# Editing a minibinder against Thermoplasmatales Cas2

The site on Cas2, a CRISPR-associated endoribonuclease from Thermoplasmatales, posed a mixed chemical problem: hydrophobic side chains lay among arginines, glutamates and exposed backbone groups. A binder had to cover the greasy patches without stranding the polar atoms beside them. All structures and outcomes here came from computation, and none from experiment.

Target sequence: MWIVLTYDINEKRVNSIRKICALYLIRVQNSVFLGEIGWANLRILRDKLKDKIIESEDSIQFFILRDEKLVRRIKLGVSYEFSNII

Starting binder, 89 residues: SEELRAEIRLAREELHSRQIVLRLLEGEIGADGEYEFVSPRSPAILRIVLEIQKGIKPGSREAEQNKSDLRDAIAFLRGQIAEKERELQ

The two are predicted to dock like this:
Amino acid sequence: MWIVLTYDINEKRVNSIRKICALYLIRVQNSVFLGEIGWANLRILRDKLKDKIIESEDSIQFFILRDEKLVRRIKLGVSYEFSNII
Amino acid sequence: SEELRAEIRLAREELHSRQIVLRLLEGEIGADGEYEFVSPRSPAILRIVLEIQKGIKPGSREAEQNKSDLRDAIAFLRGQIAEKERELQ
């Protein structure tokens, strides 16, 4: 399945959270990851992140894509390259 | 064990996707030609990921951090695949 993960994490912990997420997903922005993951690995990822966050300060959201082909991206702002290979 | 074989196939697809993204971030000179020919059979999300990664300036802190994280993920996935293949025997 394909997921989008976003987070807002205290700076003291954000590097640790990023390194965990990066094992399972691909970073696309400072606090945004995309990737394909199985349910077993999603559960493991969620549990690892839960153990690391402070719930009163930190926030993580998982968006499960029902159909990845329905996803459209609109880009605004600065970019190094403008060409599209899709 | 069909279930274990399916897990290995998924892990190999995850590995392949990360290798493509890493090759993109390392530049076309070192890139496998496959990244230029990401096929219609490639997942739509992989194409979105590649499009986003092309917007990261080569040599930037973000690009270097992403490459380091991808190398770690590739090693992690290779370890998972090796473990699962050993279980099949």

Each candidate was made from, and compared with, the template, meaning the best design up to then. Edits came in groups, so their individual effects remained uncertain. Residues are the binder's unless marked as the target's.

## Ile52Trp and Gln65Trp

Ile52, in helix 2, lay against target Val28 and Arg73. Gln65, in helix 3, touched target Arg18 and hydrogen-bonded to target Arg27. In the double tryptophan variant, the binder's predicted hold was weaker. Trp52 also reached target Val32, but Trp65 lost the hydrogen bond. The binder shifted, perhaps to accommodate the rings.

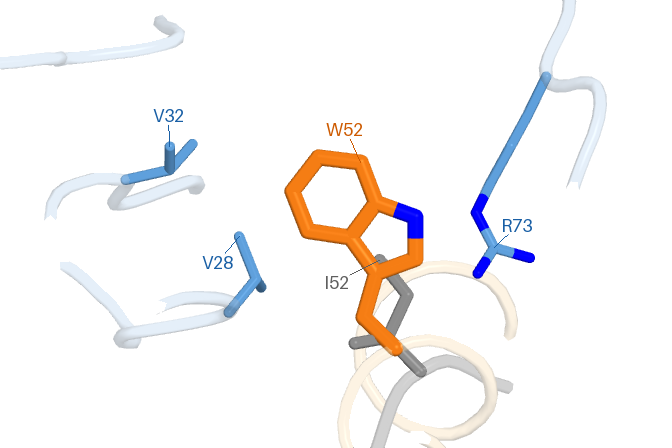
Ile52Trp with target Val28, Val32 and Arg73; close-ups show the old side chain gray, the new orange and target residues blue. Each close-up shows one of several predicted models, with close polar atoms joined by dashes; only those that persist from model to model count as bonds in the text.

## Ala73Lys and Gln80Lys

In helix 3, Ala73 rested on target Leu23 and Gln80 grazed target Asn41. Carrying both lysines, the binder was predicted to attach far less firmly. No reliable placement emerged. A long, charged side chain may have suited the leucine poorly.

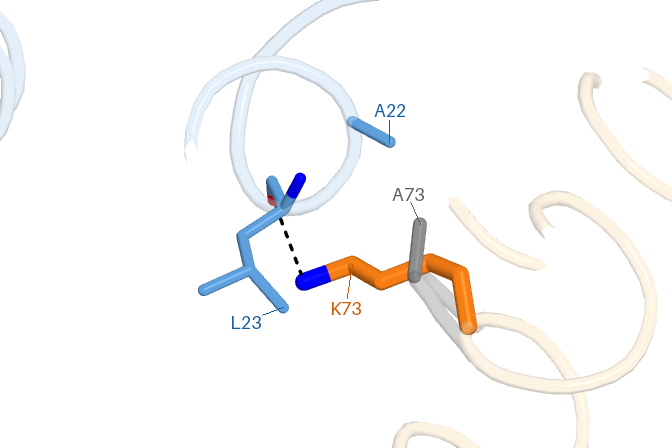
Ala73Lys with target Ala22 and Leu23.

## Gln53Arg and Asp69Phe

Gln53 hydrogen-bonded to the backbone of target Arg27, while Asp69 formed a salt bridge with target Arg18 and touched target Ala22. These edits, it would seem, left predicted affinity much lower. The binding geometry became uncertain. Adding a cation and removing an anion near target arginines was plausibly costly.

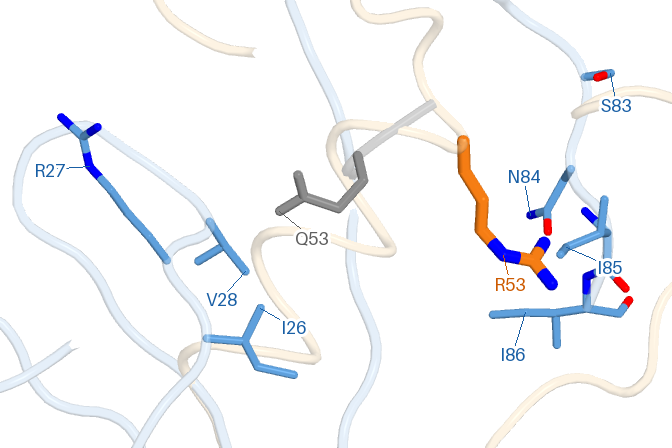
Gln53Arg, overlaid on the template's pose, with target Ile26, Arg27, Val28 and Ser83 to Ile86.

## Arg47Trp, Lys54Val and Gln80Thr

Arg47 had no lasting contact, Lys54 brushed target Tyr80 and Glu81, and Gln80 brushed target Asn41. In this variant, the modelled hold was weaker. Trp47 met target Phe82 and Asn84, Val54 met target Tyr80 and Phe82, and Thr80 sat free. Gains along the target's tail apparently did not offset a shift that separated Val49 from target Leu34 and Ile52 from target Arg73.

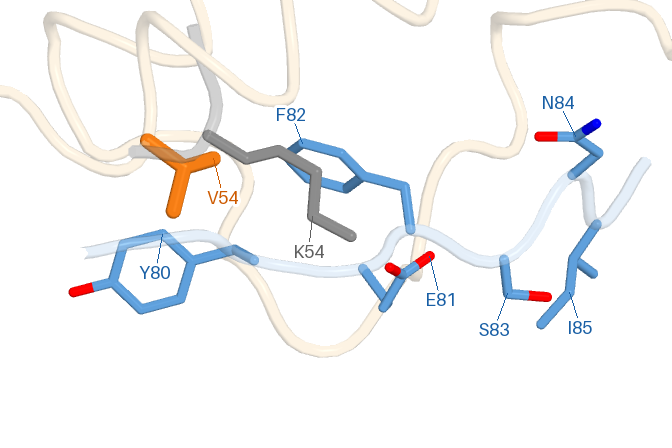
Lys54Val with target Tyr80 through Ile85.

## Leu46Tyr and Phe76Leu

Leu46 skimmed target Trp2, and Phe76 covered target Leu23 and Tyr24. Carrying these edits, the binder was expected to attach much less firmly. It found no dependable position. Leucine may have covered the patch less well than a ring, or Tyr46 may have crowded the interface.

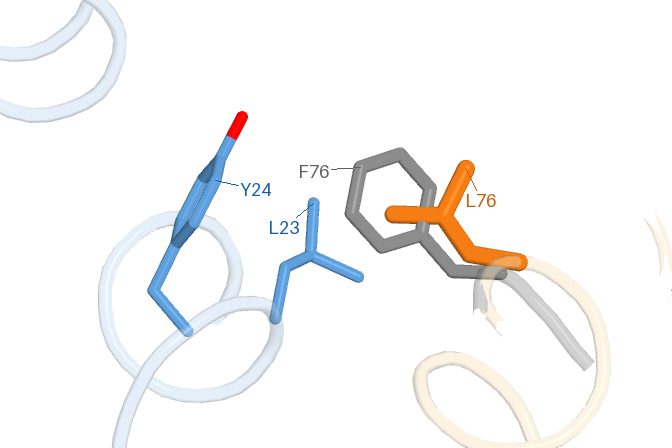
Phe76Leu with target Leu23 and Tyr24.

## Leu50Phe and Asn66His

Leu50 had no regular partner, and Asn66 only just reached target Arg27. The pair appeared to leave predicted affinity far lower. Neither new residue added a contact. The binder moved and Ala44 lost its backbone hydrogen bond to target Glu68, but the contacts did not explain so large a drop.

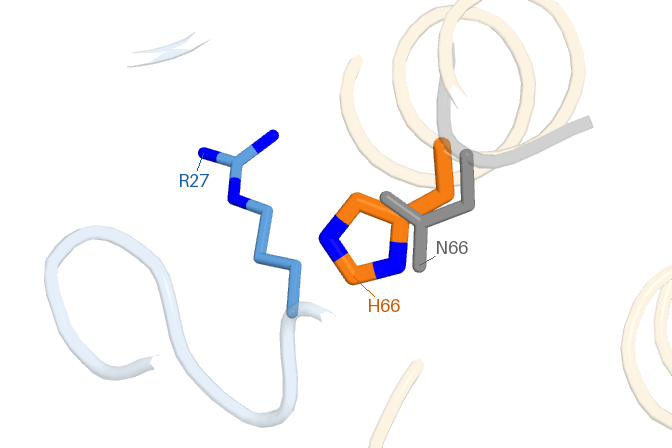
Asn66His with target Arg27.

## Arg18Asn, Glu51Asp and Gln65Met

The binder's Arg18, in helix 1, hydrogen-bonded to the backbone of target Tyr24 and touched target Ile26. Glu51 formed a salt bridge with target Arg73, and Gln65 bonded to target Arg27. In the triple variant, the computed hold was weaker. All these polar links disappeared, probably because Asn18 and Asp51 were too short and Met65 was nonpolar.

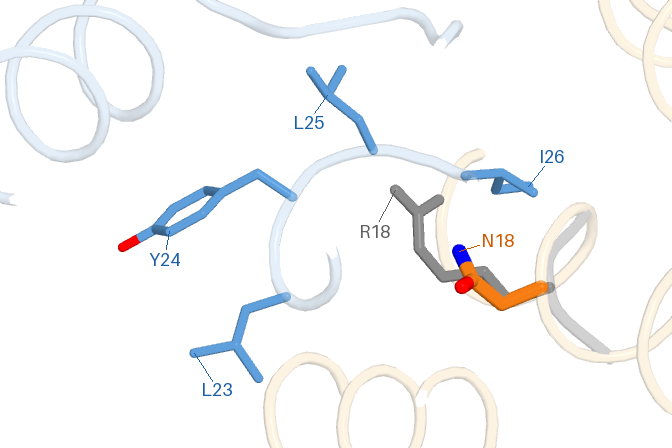
Arg18Asn with target Leu23 through Ile26.

## Leu10Ile, Ile45Thr and Gln53Pro

Leu10 touched target Glu36, Ile45 nestled among target Trp2, Leu34, Leu65 and Glu68, and Gln53 bonded to the target's backbone. Carrying these edits, the binder was predicted to attach less firmly. Ile10 and Thr45 kept only glancing contacts, and Pro53 met target Phe82 as the binder shifted. Proline could not replace the hydrogen bond and may have distorted helix 2.

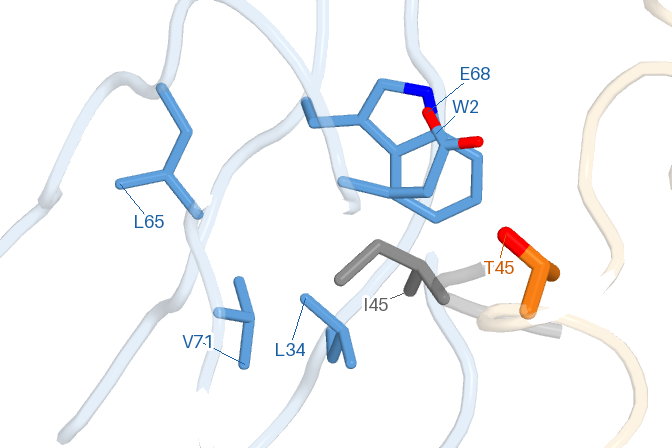
Ile45Thr with target Trp2, Leu34, Leu65, Glu68 and Val71.

## Glu13Asn, Ile45His and Lys57Trp

Glu13 sat near the like-charged target Glu36, Ile45 occupied the patch around target Trp2, and loop residue Lys57 touched target Tyr80. These edits seemed to leave predicted affinity about where it was, and the template stayed. His45 touched target Trp2 and Gly35, and Trp57 kept the tyrosine contact. Relief of repulsion by Asn13 may have balanced lost backbone hydrogen bonds.

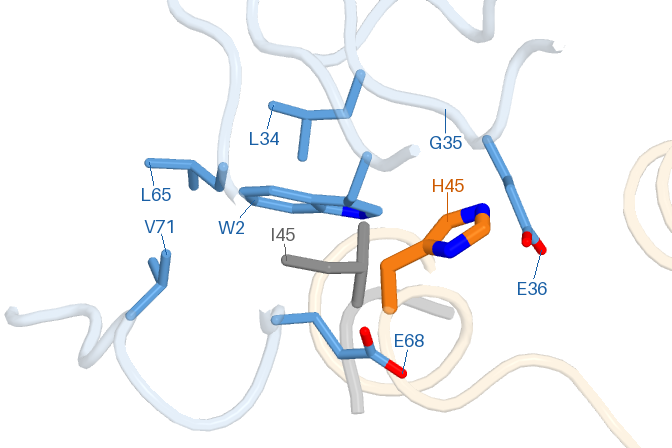
Ile45His with target Trp2, Leu34, Gly35, Glu36, Leu65, Glu68 and Val71.

## Arg47Phe and Gln65Glu

Arg47 lacked a steady partner, and Gln65 bonded to target Arg27. In this variant, the predicted hold was weaker. Phe47 stayed unengaged, while Glu65 formed a salt bridge with target Arg27. That gain may have been outweighed by a shift that broke contacts from Leu10, Pro43 and Ala44.

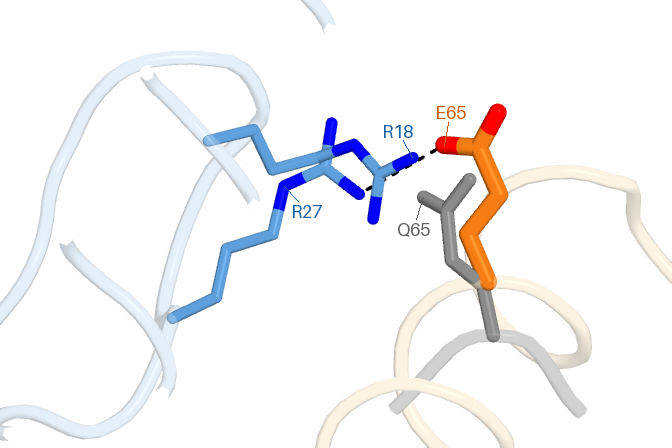
Gln65Glu with target Arg18 and Arg27.

## Leu50Arg and Lys57Val

Leu50 made no persistent contact, and Lys57 leaned on target Tyr80. Carrying both edits, the binder was expected to attach less firmly. Neither new residue engaged the target, and the binder moved. Valine was perhaps too short to reach the tyrosine.

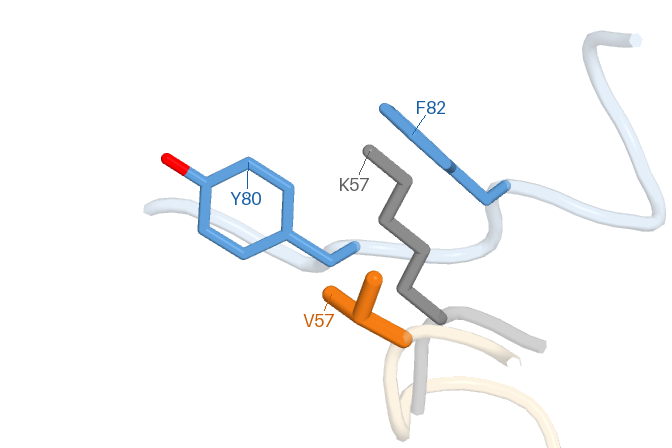
Lys57Val with target Tyr80 and Phe82.

## Leu46Ala, Ile56Val and Pro58Phe

Leu46 grazed target Trp2. In the loop, Ile56 brushed target Tyr80 and Pro58 rested against it. The edits appeared to leave predicted affinity much lower. No trustworthy complex emerged, possibly because losing proline loosened the loop.

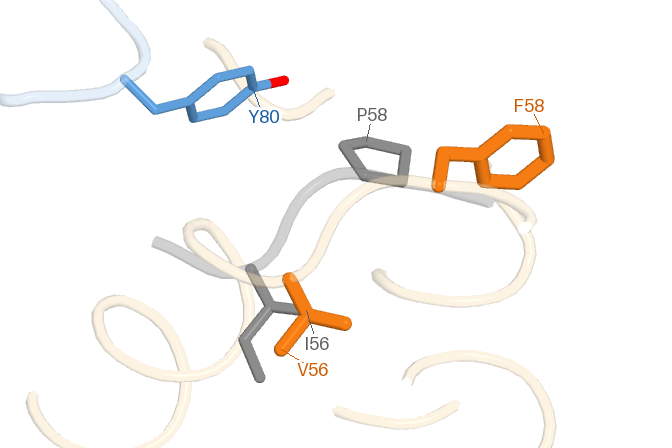
Ile56Val and Pro58Phe with target Tyr80.

## Glu14Gln and Asn66Gln

Glu14 lightly touched target Glu36, Ile37 and Gly38, and Asn66 grazed target Arg27. In the double glutamine variant, the predicted hold was stronger, and this candidate became the template. Gln14 hydrogen-bonded to the backbone of target Glu36, and Gln66 to that of target Arg27. The first edit swapped a carboxylate for a hydrogen-bond donor near an acid, and the second probably supplied the reach that asparagine and histidine had lacked.

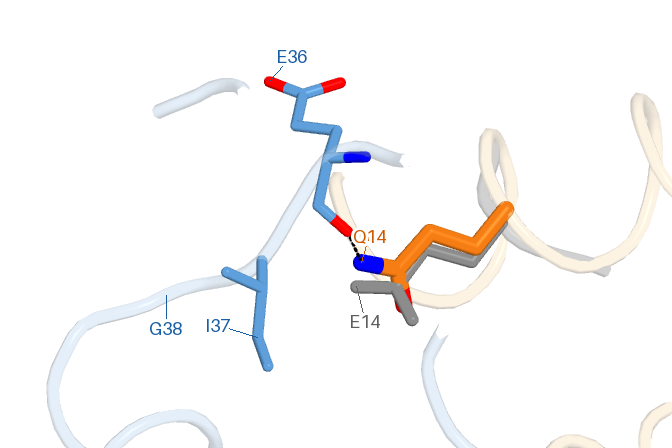
Glu14Gln with target Glu36, Ile37 and Gly38.

## Glu13Asp, Glu26Asn and Glu62Arg

In the new template, Glu13 and Glu26 had no steady contacts, and Glu62 skimmed target Arg27. Carrying these edits, the binder was predicted to attach more firmly, and the candidate became the template. Asn26 stayed free, Asp13 neared target Glu36, and Arg62 lay against target Arg27. Such like-charge pairings hardly explained the gain. It may have come from new links elsewhere: a salt bridge from Arg41 to target Glu36, and hydrogen bonds from Ser42 to target Trp2 and from Arg18 to the backbone of target Leu25.

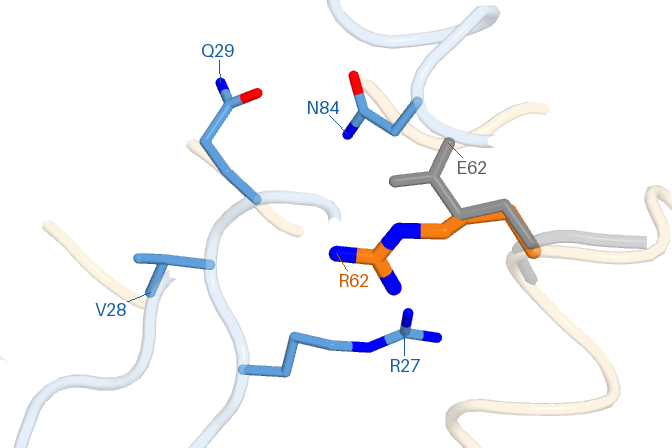
Glu62Arg with target Arg27, Val28, Gln29 and Asn84.

## Ile45Tyr and Phe76Met

Ile45 touched target Trp2 and Leu34 and bonded through its backbone to target Glu68. Phe76 covered target Leu23 and Tyr24. These edits, it would seem, left predicted affinity far lower. Met76 kept both partners, while Tyr45 lay against target Trp2, Gly35 and Glu36 without the backbone bond. Histidine had been tolerated in a similar position, so tyrosine's greater length, the loss of the Phe76 ring or the broken Arg41 salt bridge may have mattered.

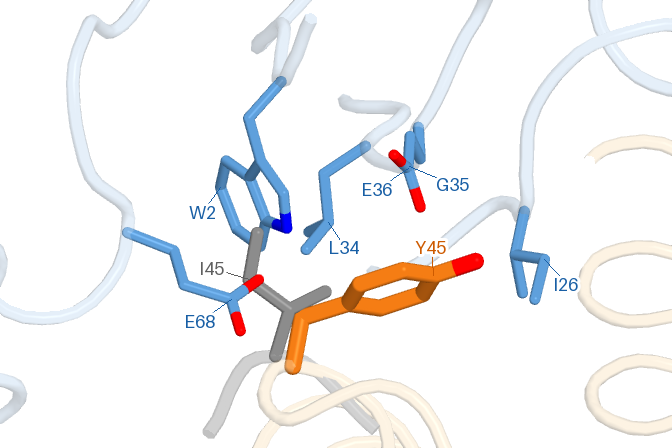
Ile45Tyr with target Trp2, Ile26, Leu34, Gly35, Glu36 and Glu68.

## Ser42Gly, Lys57Met and Asp69Asn

Ser42 hydrogen-bonded to target Trp2, Lys57 now had no regular contact, and Asp69 paired with target Arg18. In this variant, the modelled hold was much weaker. Gly42 lost the hydrogen bond, Met57 grazed target Tyr80, and Asn69 still touched target Ala22 but lost the salt bridge. The missing hydroxyl and charge were likely causes.

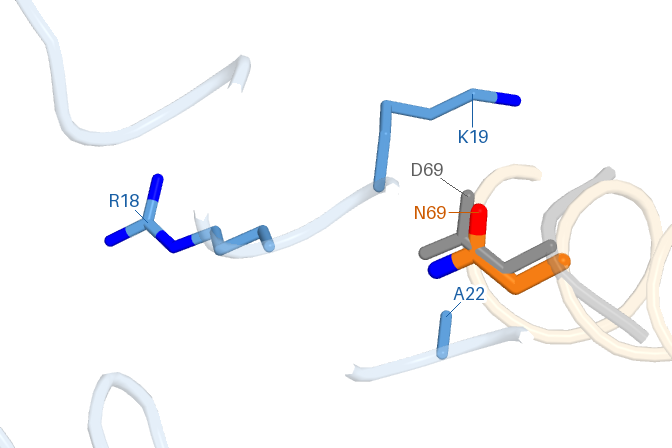
Asp69Asn with target Arg18, Lys19 and Ala22.

## Leu10Val and Ala73Lys

Leu10 rested on target Glu36, and Ala73 brushed target Ala22 and Leu23. Carrying these edits, the binder was expected to attach far less firmly. Its placement was unresolved, as in the earlier Lys73 candidate, suggesting little tolerance for lysine there.

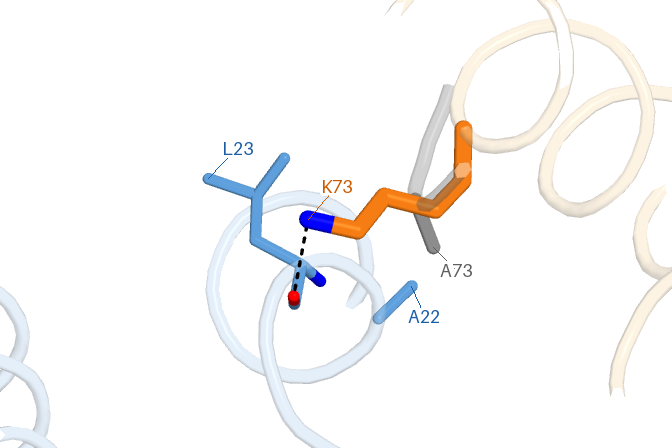
Ala73Lys with target Ala22 and Leu23.

## Arg18Val and Asp69Gln

The binder's Arg18 bonded to the backbone of target Tyr24 and Leu25, and Asp69 paired with the target's Arg18. The edits seemed to leave predicted affinity much lower. No credible arrangement emerged, plausibly because valine could not supply those hydrogen bonds, nor glutamine the charge.

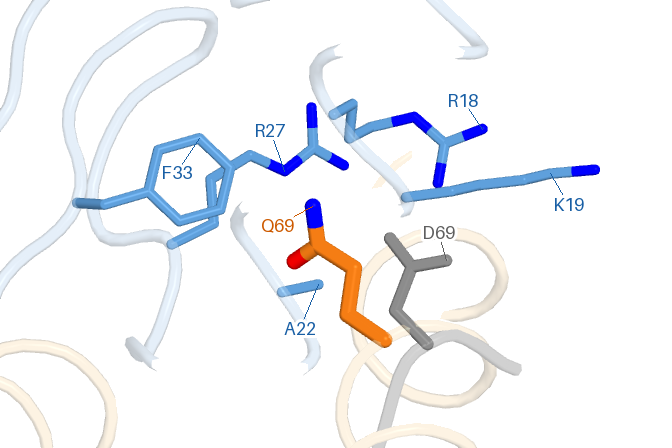
Asp69Gln, overlaid on the template's pose, with target Arg18, Lys19, Ala22, Arg27 and Phe33.

## The resulting design

The best design carried Glu13Asp, Glu14Gln, Glu26Asn, Glu62Arg and Asn66Gln. It was predicted to bind far better than the starting design, with a confidently modelled interface.

Final sequence: SEELRAEIRLARDQLHSRQIVLRLLNGEIGADGEYEFVSPRSPAILRIVLEIQKGIKPGSRRAEQQKSDLRDAIAFLRGQIAEKERELQ

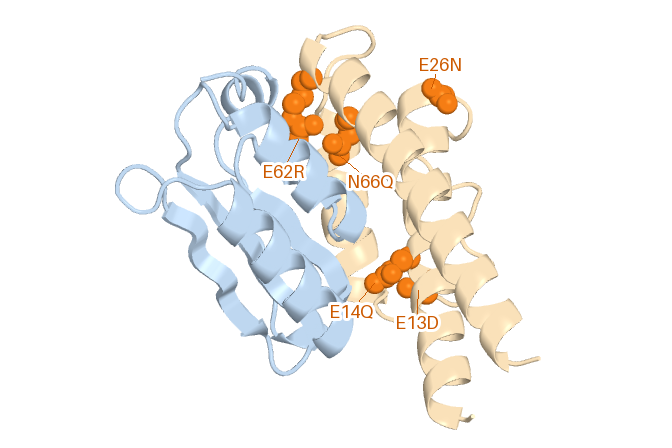
The whole final complex, target pale blue and binder pale orange, with side chains that differ from the start as orange spheres.

## What the target wanted

The predictions favored polar side chains long enough to reach the target's backbone: Gln14 at target Glu36, Arg18 at target Tyr24 and Leu25, and Gln53 and Gln66 at target Arg27. Arg41, Ser42 and Gln65 added further polar links. An acid at position 69, facing target Arg18, looked especially valuable, since every candidate lacking it fared far worse.

Hydrophobic contact came from aliphatic Ile45, Ile48, Val49 and Ile52 in helix 2, and from aromatic Phe76 over target Leu23 and Tyr24. Although no edit was tested alone, the predictions argued against lysine at 73, shorter residues at 18, and replacing Gln53, Gln65 or Phe76. New bulky side chains brought no predicted gain, whereas the candidates carried forward made only polar changes and added hydrogen bonds around the existing hydrophobic contacts.